Tuning an antibody Fv against a DUF4286 family protein

The target, a DUF4286 family protein from Sphingomonadaceae: MASYILVVPSNAKPGQDEEYNRWYDDTHLGDLLAIPGVTKGRRFNADPASPSPPEANYLAIYEIEAEDGAEVLAELGRRAQAGEMEISPTLDTASARMMLYKAR

The starting antibody Fv: VH: QVQLVQSGAEVKKPGSSVKVSCKASGGSSNIKAASWVRQAPGQGLEWMGGINLFYGTINYAQKFQGRVTITADESTSTAYMELSSLRSEDTAVYYCARGIHDEISPGILDIWGQGTMVTVSS VL: DIQMTQSPSTLSASVGDRVTITCRASQSIKNLLAWYQQKPGKAPKLLIYKASTLQSGVPSRFSGSGSGTEFTLTISSLQPDDFATYYCQQSKDPPVTFGGGTKVEIK

Backbone model:
Amino acid sequence: MASYILVVPSNAKPGQDEEYNRWYDDTHLGDLLAIPGVTKGRRFNADPASPSPPEANYLAIYEIEAEDGAEVLAELGRRAQAGEMEISPTLDTASARMMLYKAR
Amino acid sequence: QVQLVQSGAEVKKPGSSVKVSCKASGGSSNIKAASWVRQAPGQGLEWMGGINLFYGTINYAQKFQGRVTITADESTSTAYMELSSLRSEDTAVYYCARGIHDEISPGILDIWGQGTMVTVSS
Amino acid sequence: DIQMTQSPSTLSASVGDRVTITCRASQSIKNLLAWYQQKPGKAPKLLIYKASTLQSGVPSRFSGSGSGTEFTLTISSLQPDDFATYYCQQSKDPPVTFGGGTKVEIK
Repeated sequence: MASYILVVPSNAKPGQDEEYNRWYDDTHLGDLLAIPGVTKGRRFNADPASPSPPEANYLAIYEIEAEDGAEVLAELGRRAQAGEMEISPTLDTASARMMLYKAR
Repeated sequence: QVQLVQSGAEVKKPGSSVKVSCKASGGSSNIKAASWVRQAPGQGLEWMGGINLFYGTINYAQKFQGRVTITADESTSTAYMELSSLRSEDTAVYYCARGIHDEISPGILDIWGQGTMVTVSS
Repeated sequence: DIQMTQSPSTLSASVGDRVTITCRASQSIKNLLAWYQQKPGKAPKLLIYKASTLQSGVPSRFSGSGSGTEFTLTISSLQPDDFATYYCQQSKDPPVTFGGGTKVEIK
């Protein structure tokens, strides 16, 4: 059993932040938390105090407990490809990244 | 506006290979995911496989397993499909396509390339 | 693999007719069904996804319904621009599979 974080920066499309945040908070976080191994999820805003510009205006961090984090990502990918997760049209998908880090 | 521009038509001999390219340009032009669909003359649509670099997945239709290789190069915004051991029934138009709400939802295909005719003749 | 059976394979209709095309899945695909329109020499165009959600820019005379294993595309009043071949497609489980197509011919 190993611990990971999944780091997901993204932006809303211009002028669509309210609907993007509503979808993320009300639907998308829950969809990620439903994946076996995902134990926590939390969102953050970019902060003007940051010494370097954050990669995006918004960040989600998920905590994962699994023997192999790649299996959790594979199930996430399957659900996304199937369209089982609602993806809001307000998401700027070009800005979105998904990065996995394993606890040292 | 995002466009998918494919490489030009090819004529191939049986037993050879073909590699078709698909370059995303305009708008949000990153290519993190792509699907490949072919259509033989007068026939229906046939999904060959897809790649999603955002989720780290590659899937192939069983019919093409072992003959098809799909790759993507994010730095050049280009996806590739290579089909080996060509035979006459591989004569078709080959399309690349991208998923709805662009490159992270690849199962539902809302942006299509213009198609690449591949002719396999003896 | 999930097999998609589409009917009819060909239909002829007049402008103004209500046209219905059916797609059946070999096992439940929930609502993960899309409809495409294709005209000769052109790439397919997405019409409907998630069984009933109309793609942006698609005329409201197109609608989709169904869930599980049975799905329907309806054109409420056929227009001259609607003669084409229509395909359904499931995305629930890899590999993605298409129906065999329905050619709509306008008299």

The site runs from target Leu73 to Met98 and mixes helix with loop. The antibody's heavy and light chains are called HC and LC, each numbered sequentially. At the start, HC Phe54 and Tyr55 cover a patch around target Met98, HC Lys32 hydrogen-bonds to the target's backbone, CDR-H3 reaches target Gln81, Pro89 and Thr93, and the LC meets target Ala82 and Glu84.

Every structure and binding effect here is inferred by computation, and none has been measured. Each trial mutates the parent, the best design so far, which is replaced only when a variant improves on it.

Will HC Ser105Arg let the antibody engage the target more strongly? No, far less strongly, by prediction. In the parent, this CDR-H3 serine only grazes target Ile87, and with arginine no reliable complex is found. A long, charged side chain may be hard to accommodate here.

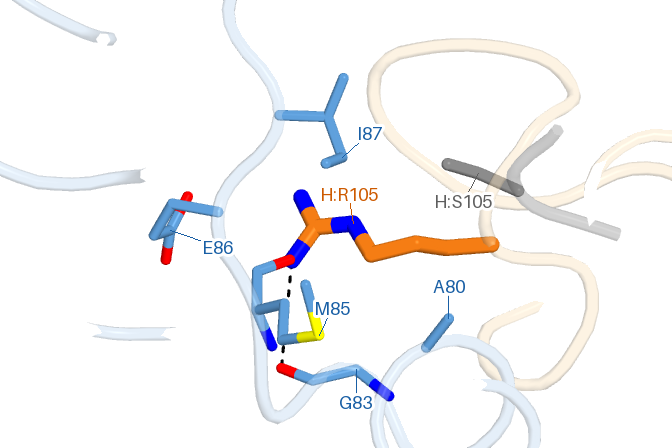
HC Ser105Arg with target Ala80, Gly83 and Ile87, the old side chain in gray, the new in orange and the target's residues in blue. Here and below, any dashes link polar atoms that lie close in one sampled model; the description keeps to bonds found in a majority of the models.

Does the variant with HC Ile104Thr and Ser105Arg show enhanced affinity over the parent? No, predicted affinity is greatly diminished. Threonine shrinks and adds polarity to a CDR-H3 side chain that rests on target Thr93, and the placement becomes uncertain. Arginine does this much alone, so the threonine cannot be judged.

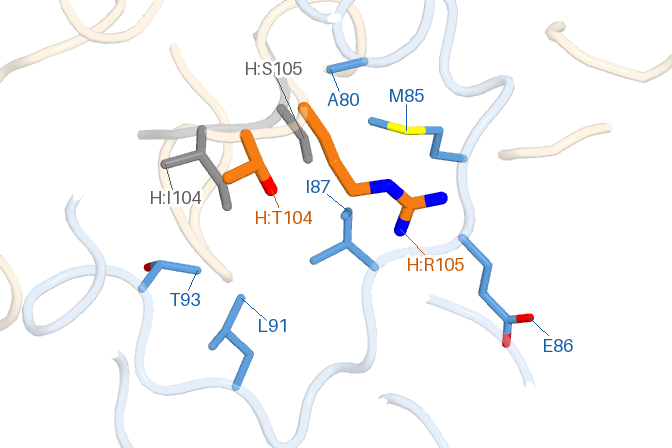
HC Ile104Thr and Ser105Arg, overlaid on the parent's pose, with target Ile87 and Thr93.

If the parent acquires HC Lys32Arg and Glu103Leu, which way does binding move? Upward, the prediction says, and both are carried forward. In CDR-H1, lysine bonds to the backbone of target Ala96, whereas arginine's broad guanidinium also reaches the backbone of Thr93 and Ala94, despite the like charge of target Arg97 nearby. In CDR-H3, leucine packs against target Thr93, which glutamate scarcely reaches, and HC Ile104 shifts from that residue to target Ile87. Either mutation could contribute.

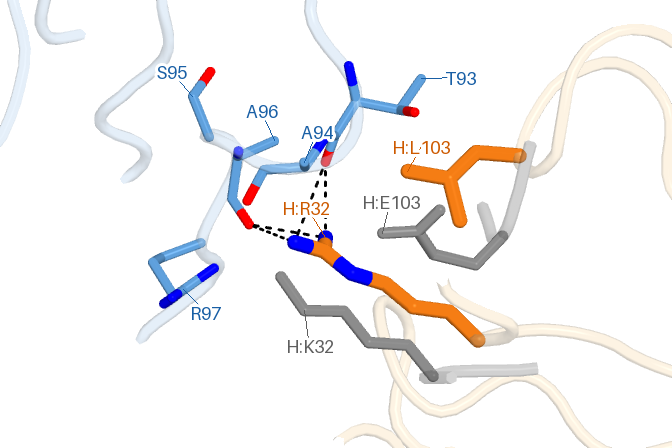
HC Lys32Arg and Glu103Leu with target Thr93, Ala94, Ala96 and Arg97.

Is HC Asp102Asn with Ile104Leu an upgrade? No, it is a large predicted downgrade, with no dependable pose. The pair removes a charge that just brushes target Thr93 and moves the branch point of the side chain lying on target Ile87. Either change might disturb CDR-H3, but this trial cannot separate them.

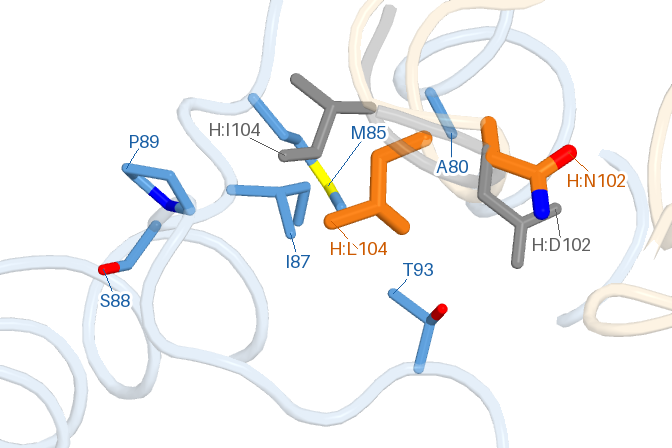
HC Asp102Asn and Ile104Leu, overlaid on the parent's pose, with target Ile87, Pro89 and Thr93.

After HC Ser105Asn, does the antibody attach better than before? Yes, it is predicted to, and asparagine stays. The contacts do not explain why. Serine skims target Ala80, Gln81 and Gly83, and asparagine skims only Ala80 and Gln81. Meanwhile HC Arg32 loses its bond to target Ala94, and LC Asp93 its salt bridge to target Arg78. Given the arginine result, this spot may suit a compact, neutral, polar residue.

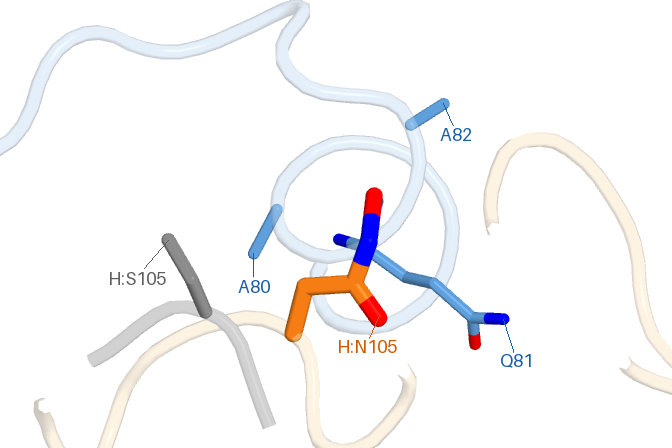
HC Ser105Asn, the old binder overlaid on the new pose, with target Ala80, Gln81 and Ala82.

Is complex formation favored or disfavored by HC Ser28Gln with Ile104Asp? Disfavored, in the computation. Serine in CDR-H1 hardly meets target Ala94, while glutamine gains a hydrogen bond to Thr93. Aspartate keeps isoleucine's contact with target Ile87, but puts a charge against a hydrocarbon side chain. The cost of stripping water from that charge may outweigh the new bond, though neither mutation is tested alone.

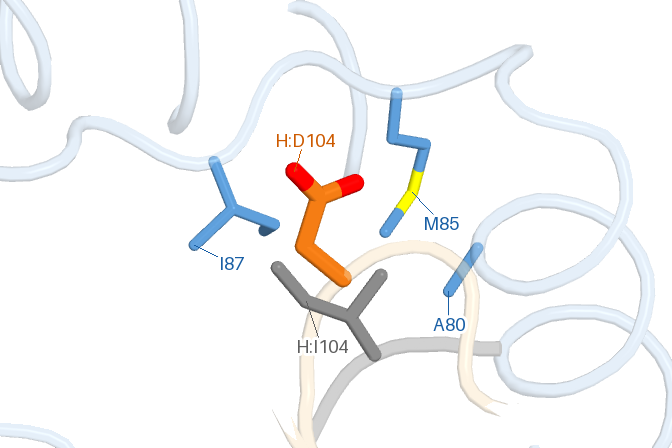
HC Ile104Asp with target Ala80, Met85 and Ile87.

Will HC Ser28Arg with Arg32Gly make the antibody engage more strongly? No, much less strongly is the prediction, and the complex has no trustworthy placement. Glycine cannot make the side-chain bonds that Arg32 forms with the backbone of target Thr93 and Ala96. That loss is a plausible cause, although arginine in place of the peripheral Ser28 may add to it.

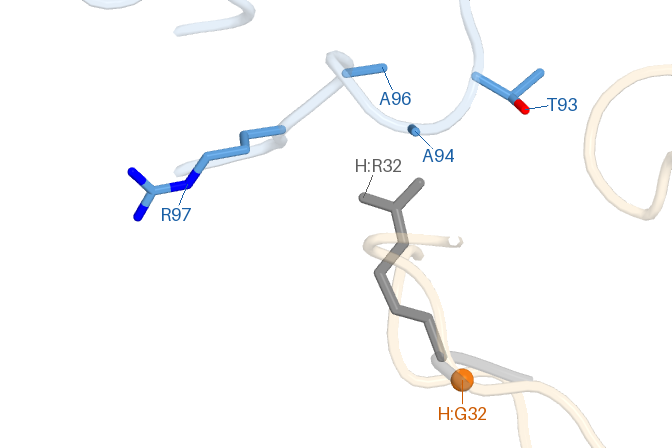
HC Arg32Gly with target Thr93, Ala94, Ala96 and Arg97.

Does the HC Phe54Ser variant show enhanced affinity? No, computed affinity is sharply diminished. The CDR-H2 ring lies across target Ala96, Arg97 and Met98, and with serine no clear pose emerges. A small hydroxyl side chain presumably cannot replace that broad nonpolar surface.

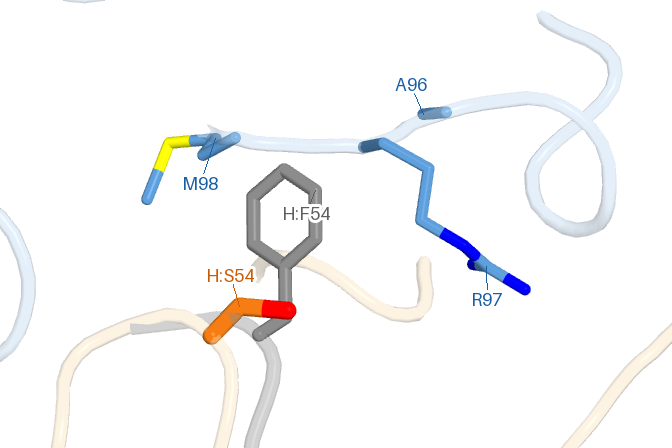
HC Phe54Ser with target Ala96, Arg97 and Met98.

Supposing the parent takes on HC Phe54Pro and LC Ser91Leu, where does binding go? Downward, according to the prediction, and the antibody sits differently. Proline retains target Met98 but loses Ala96 and Arg97. In CDR-L3, the backbone bond from position 91 to target Gln81 disappears, and leucine finds no stable partner. The result fits a need for the ring, but the two effects are entangled.

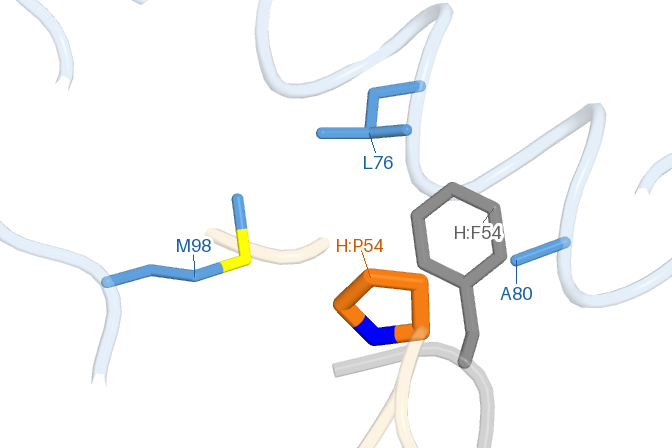
HC Phe54Pro, the old binder overlaid on the new pose, with target Leu76, Ala80 and Met98.

Is HC Tyr55Asp an upgrade? No, it is modelled as a severe downgrade, without a credible pose. This CDR-H2 tyrosine covers target Leu76, Gly77, Ala80 and Met98. Glycine and alanine leave a shallow surface on the helix that suits a flat ring and probably offers little to a short carboxylate.

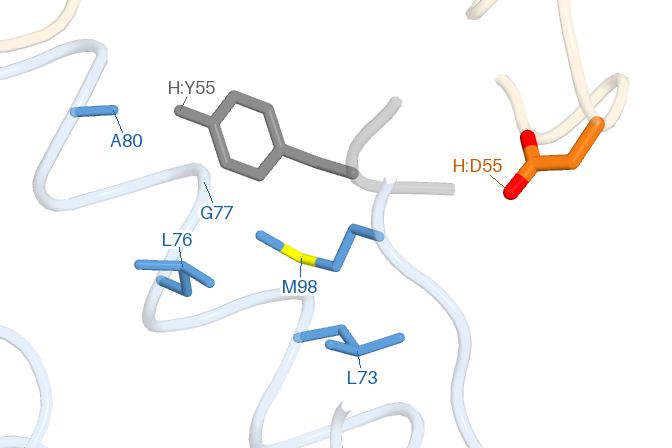
HC Tyr55Asp, overlaid on the parent's pose, with target Leu76, Gly77, Ala80 and Met98.

Does the antibody attach better after LC Leu32Val? No, about as before by prediction, so leucine remains. The shorter CDR-L1 side chain draws back from target Ala82, while HC Pro106 gains packing on target Ala80. Either the changes offset each other or the leucine contact matters little.

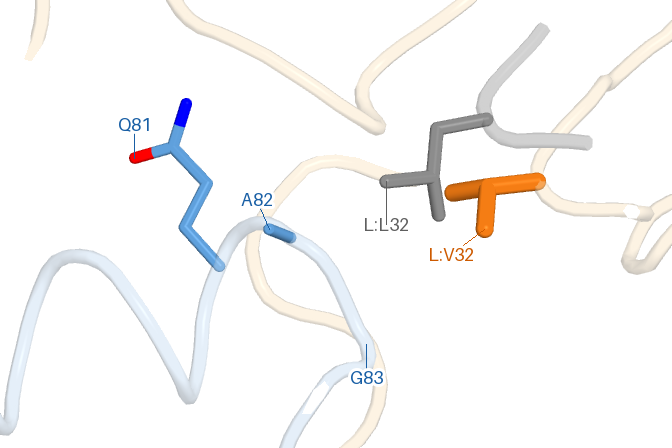
LC Leu32Val with target Gln81, Ala82 and Gly83.

Does LC Ser91Arg favor or disfavor complex formation? It is predicted to disfavor it. Arginine preserves the backbone bond to target Gln81 and adds a bond to that residue's own backbone, and HC Ile104 regains target Thr93. These gains do not account for the decline, though confining a large, charged side chain could carry a cost.

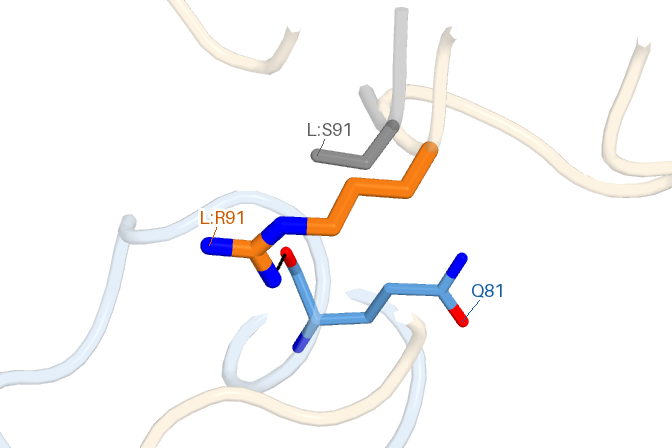
LC Ser91Arg with target Gln81.

Will HC Tyr55Arg with Leu103Val strengthen engagement? No, predicted engagement is far weaker and the pose is unresolved. Arginine brings a flexible cation to the nonpolar patch around target Leu76 and Met98, and valine shortens the side chain on target Thr93. The earlier aspartate result points toward the lost ring, but valine may share the blame.

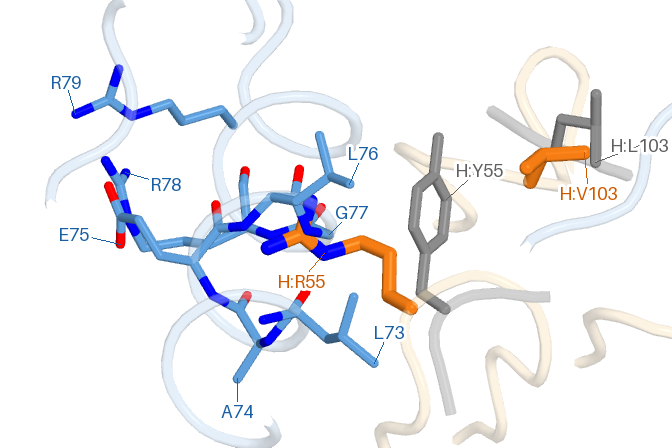
HC Tyr55Arg and Leu103Val, overlaid on the parent's pose, with target residues Leu73 to Arg79.

Does the HC Arg32Lys variant have enhanced affinity? No, its predicted affinity is much diminished. Lysine keeps the backbone bond to target Ala96 and the like charge near Arg97, but loses the bond to Thr93. This reversal isolates the arginine and suggests that its value lies in bridging separate backbone carbonyls, which positive charge alone does not ensure.

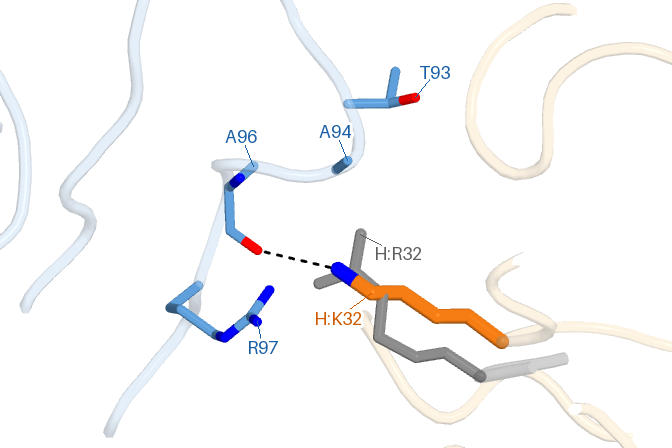
HC Arg32Lys with target Thr93, Ala94, Ala96 and Arg97.

With LC Ser91Pro and Lys92Ile, which direction does binding take? Upward in the model, and the pair joins the parent. Proline keeps the backbone bond to target Gln81 and may stiffen CDR-L3. Isoleucine packs on target Ala82, which lysine only brushes, as LC Leu32 gives up that contact. HC Thr57 also settles on target Ala74, and HC Ile104 on Thr93. The credit belongs to the two mutations together.

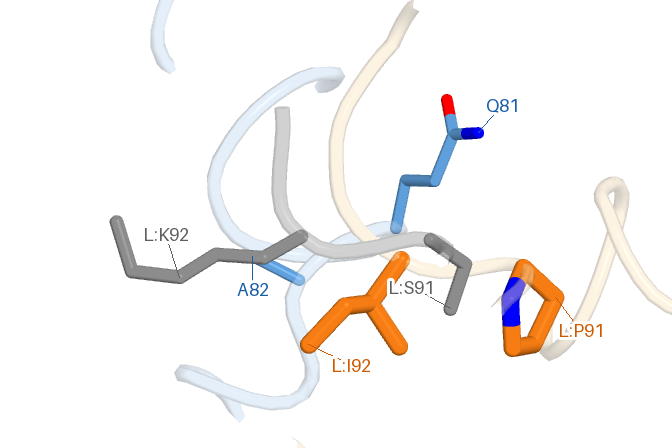
LC Ser91Pro and Lys92Ile with target Gln81 and Ala82.

Is LC Pro94Asn an upgrade? Yes, a predicted upgrade, and it is kept. This CDR-L3 proline merely leans on target Gln81, whereas asparagine hydrogen-bonds to it. An amide can both donate and accept such bonds, which probably makes it a better partner for glutamine.

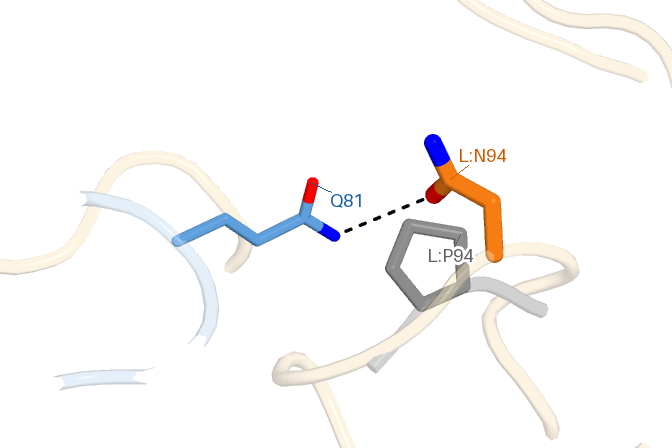
LC Pro94Asn with target Gln81.

After HC Tyr55Trp, does the antibody attach better? No, it is predicted to attach much less well. Tyrosine now touches target Leu76, Gly77 and Met98, and tryptophan keeps these and adds Ala80, so the contacts give no explanation. The larger ring may fit awkwardly, or the hydroxyl may matter.

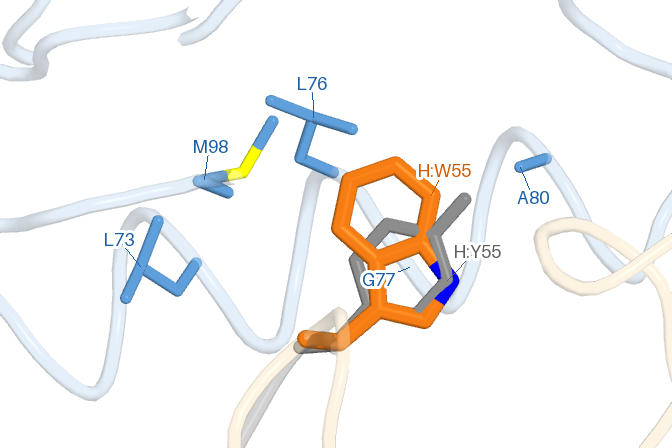
HC Tyr55Trp with target Leu76, Gly77, Ala80 and Met98.

Is complex formation favored or disfavored by HC Tyr55Asp in the current parent? It is strongly disfavored in the prediction, again with no reliable pose. The intervening LC mutations apparently cannot make up for losing the ring on target Leu76, Gly77 and Met98.

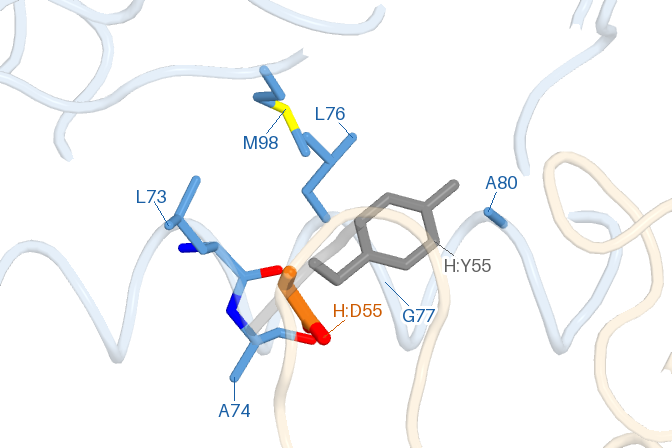
HC Tyr55Asp, overlaid on the parent's pose, with target Leu76, Gly77 and Met98.

The best design carries HC Lys32Arg, Glu103Leu and Ser105Asn with LC Ser91Pro, Lys92Ile and Pro94Asn. It is predicted to bind far better than the start, and its interface is modelled with confidence.

Its sequence: VH: QVQLVQSGAEVKKPGSSVKVSCKASGGSSNIRAASWVRQAPGQGLEWMGGINLFYGTINYAQKFQGRVTITADESTSTAYMELSSLRSEDTAVYYCARGIHDLINPGILDIWGQGTMVTVSS VL: DIQMTQSPSTLSASVGDRVTITCRASQSIKNLLAWYQQKPGKAPKLLIYKASTLQSGVPSRFSGSGSGTEFTLTISSLQPDDFATYYCQQPIDNPVTFGGGTKVEIK

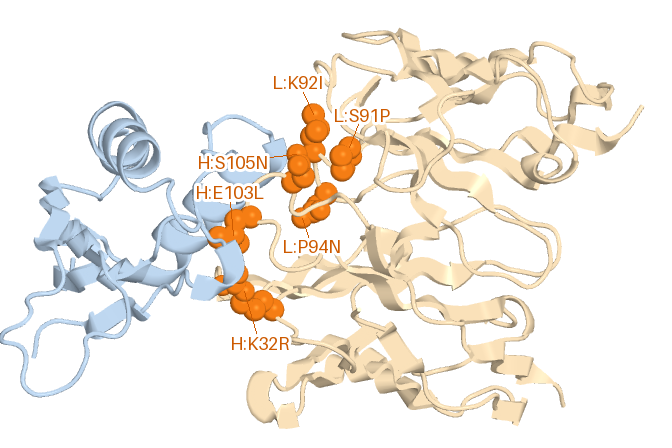
The whole final complex, with the target pale blue, the binder pale orange and side chains that differ from the start as orange spheres.

For this target, the predictions favor HC Phe54 across target Ala96 to Met98, HC Tyr55 on target Leu76, Gly77 and Met98, and HC Arg32 bridging the backbone of target Thr93 and Ala96. They favor a compact amide at HC 105 and, less certainly, nonpolar HC Leu103 and Ile104 against target Thr93 and Ile87. At target Gln81, they favor a backbone bond from LC Pro91, introduced with Ile92, and a hydrogen bond from LC Asn94. HC Thr57, HC Pro106 and LC Lys30 add contacts with target Ala74 and Ala80 to Ala82, but are untested.

The predictions argue against shrinking HC Phe54, making HC Tyr55 charged or larger, returning HC Arg32 to lysine, and placing arginine at HC 105 or LC 91. An added contact does not by itself ensure better predicted binding.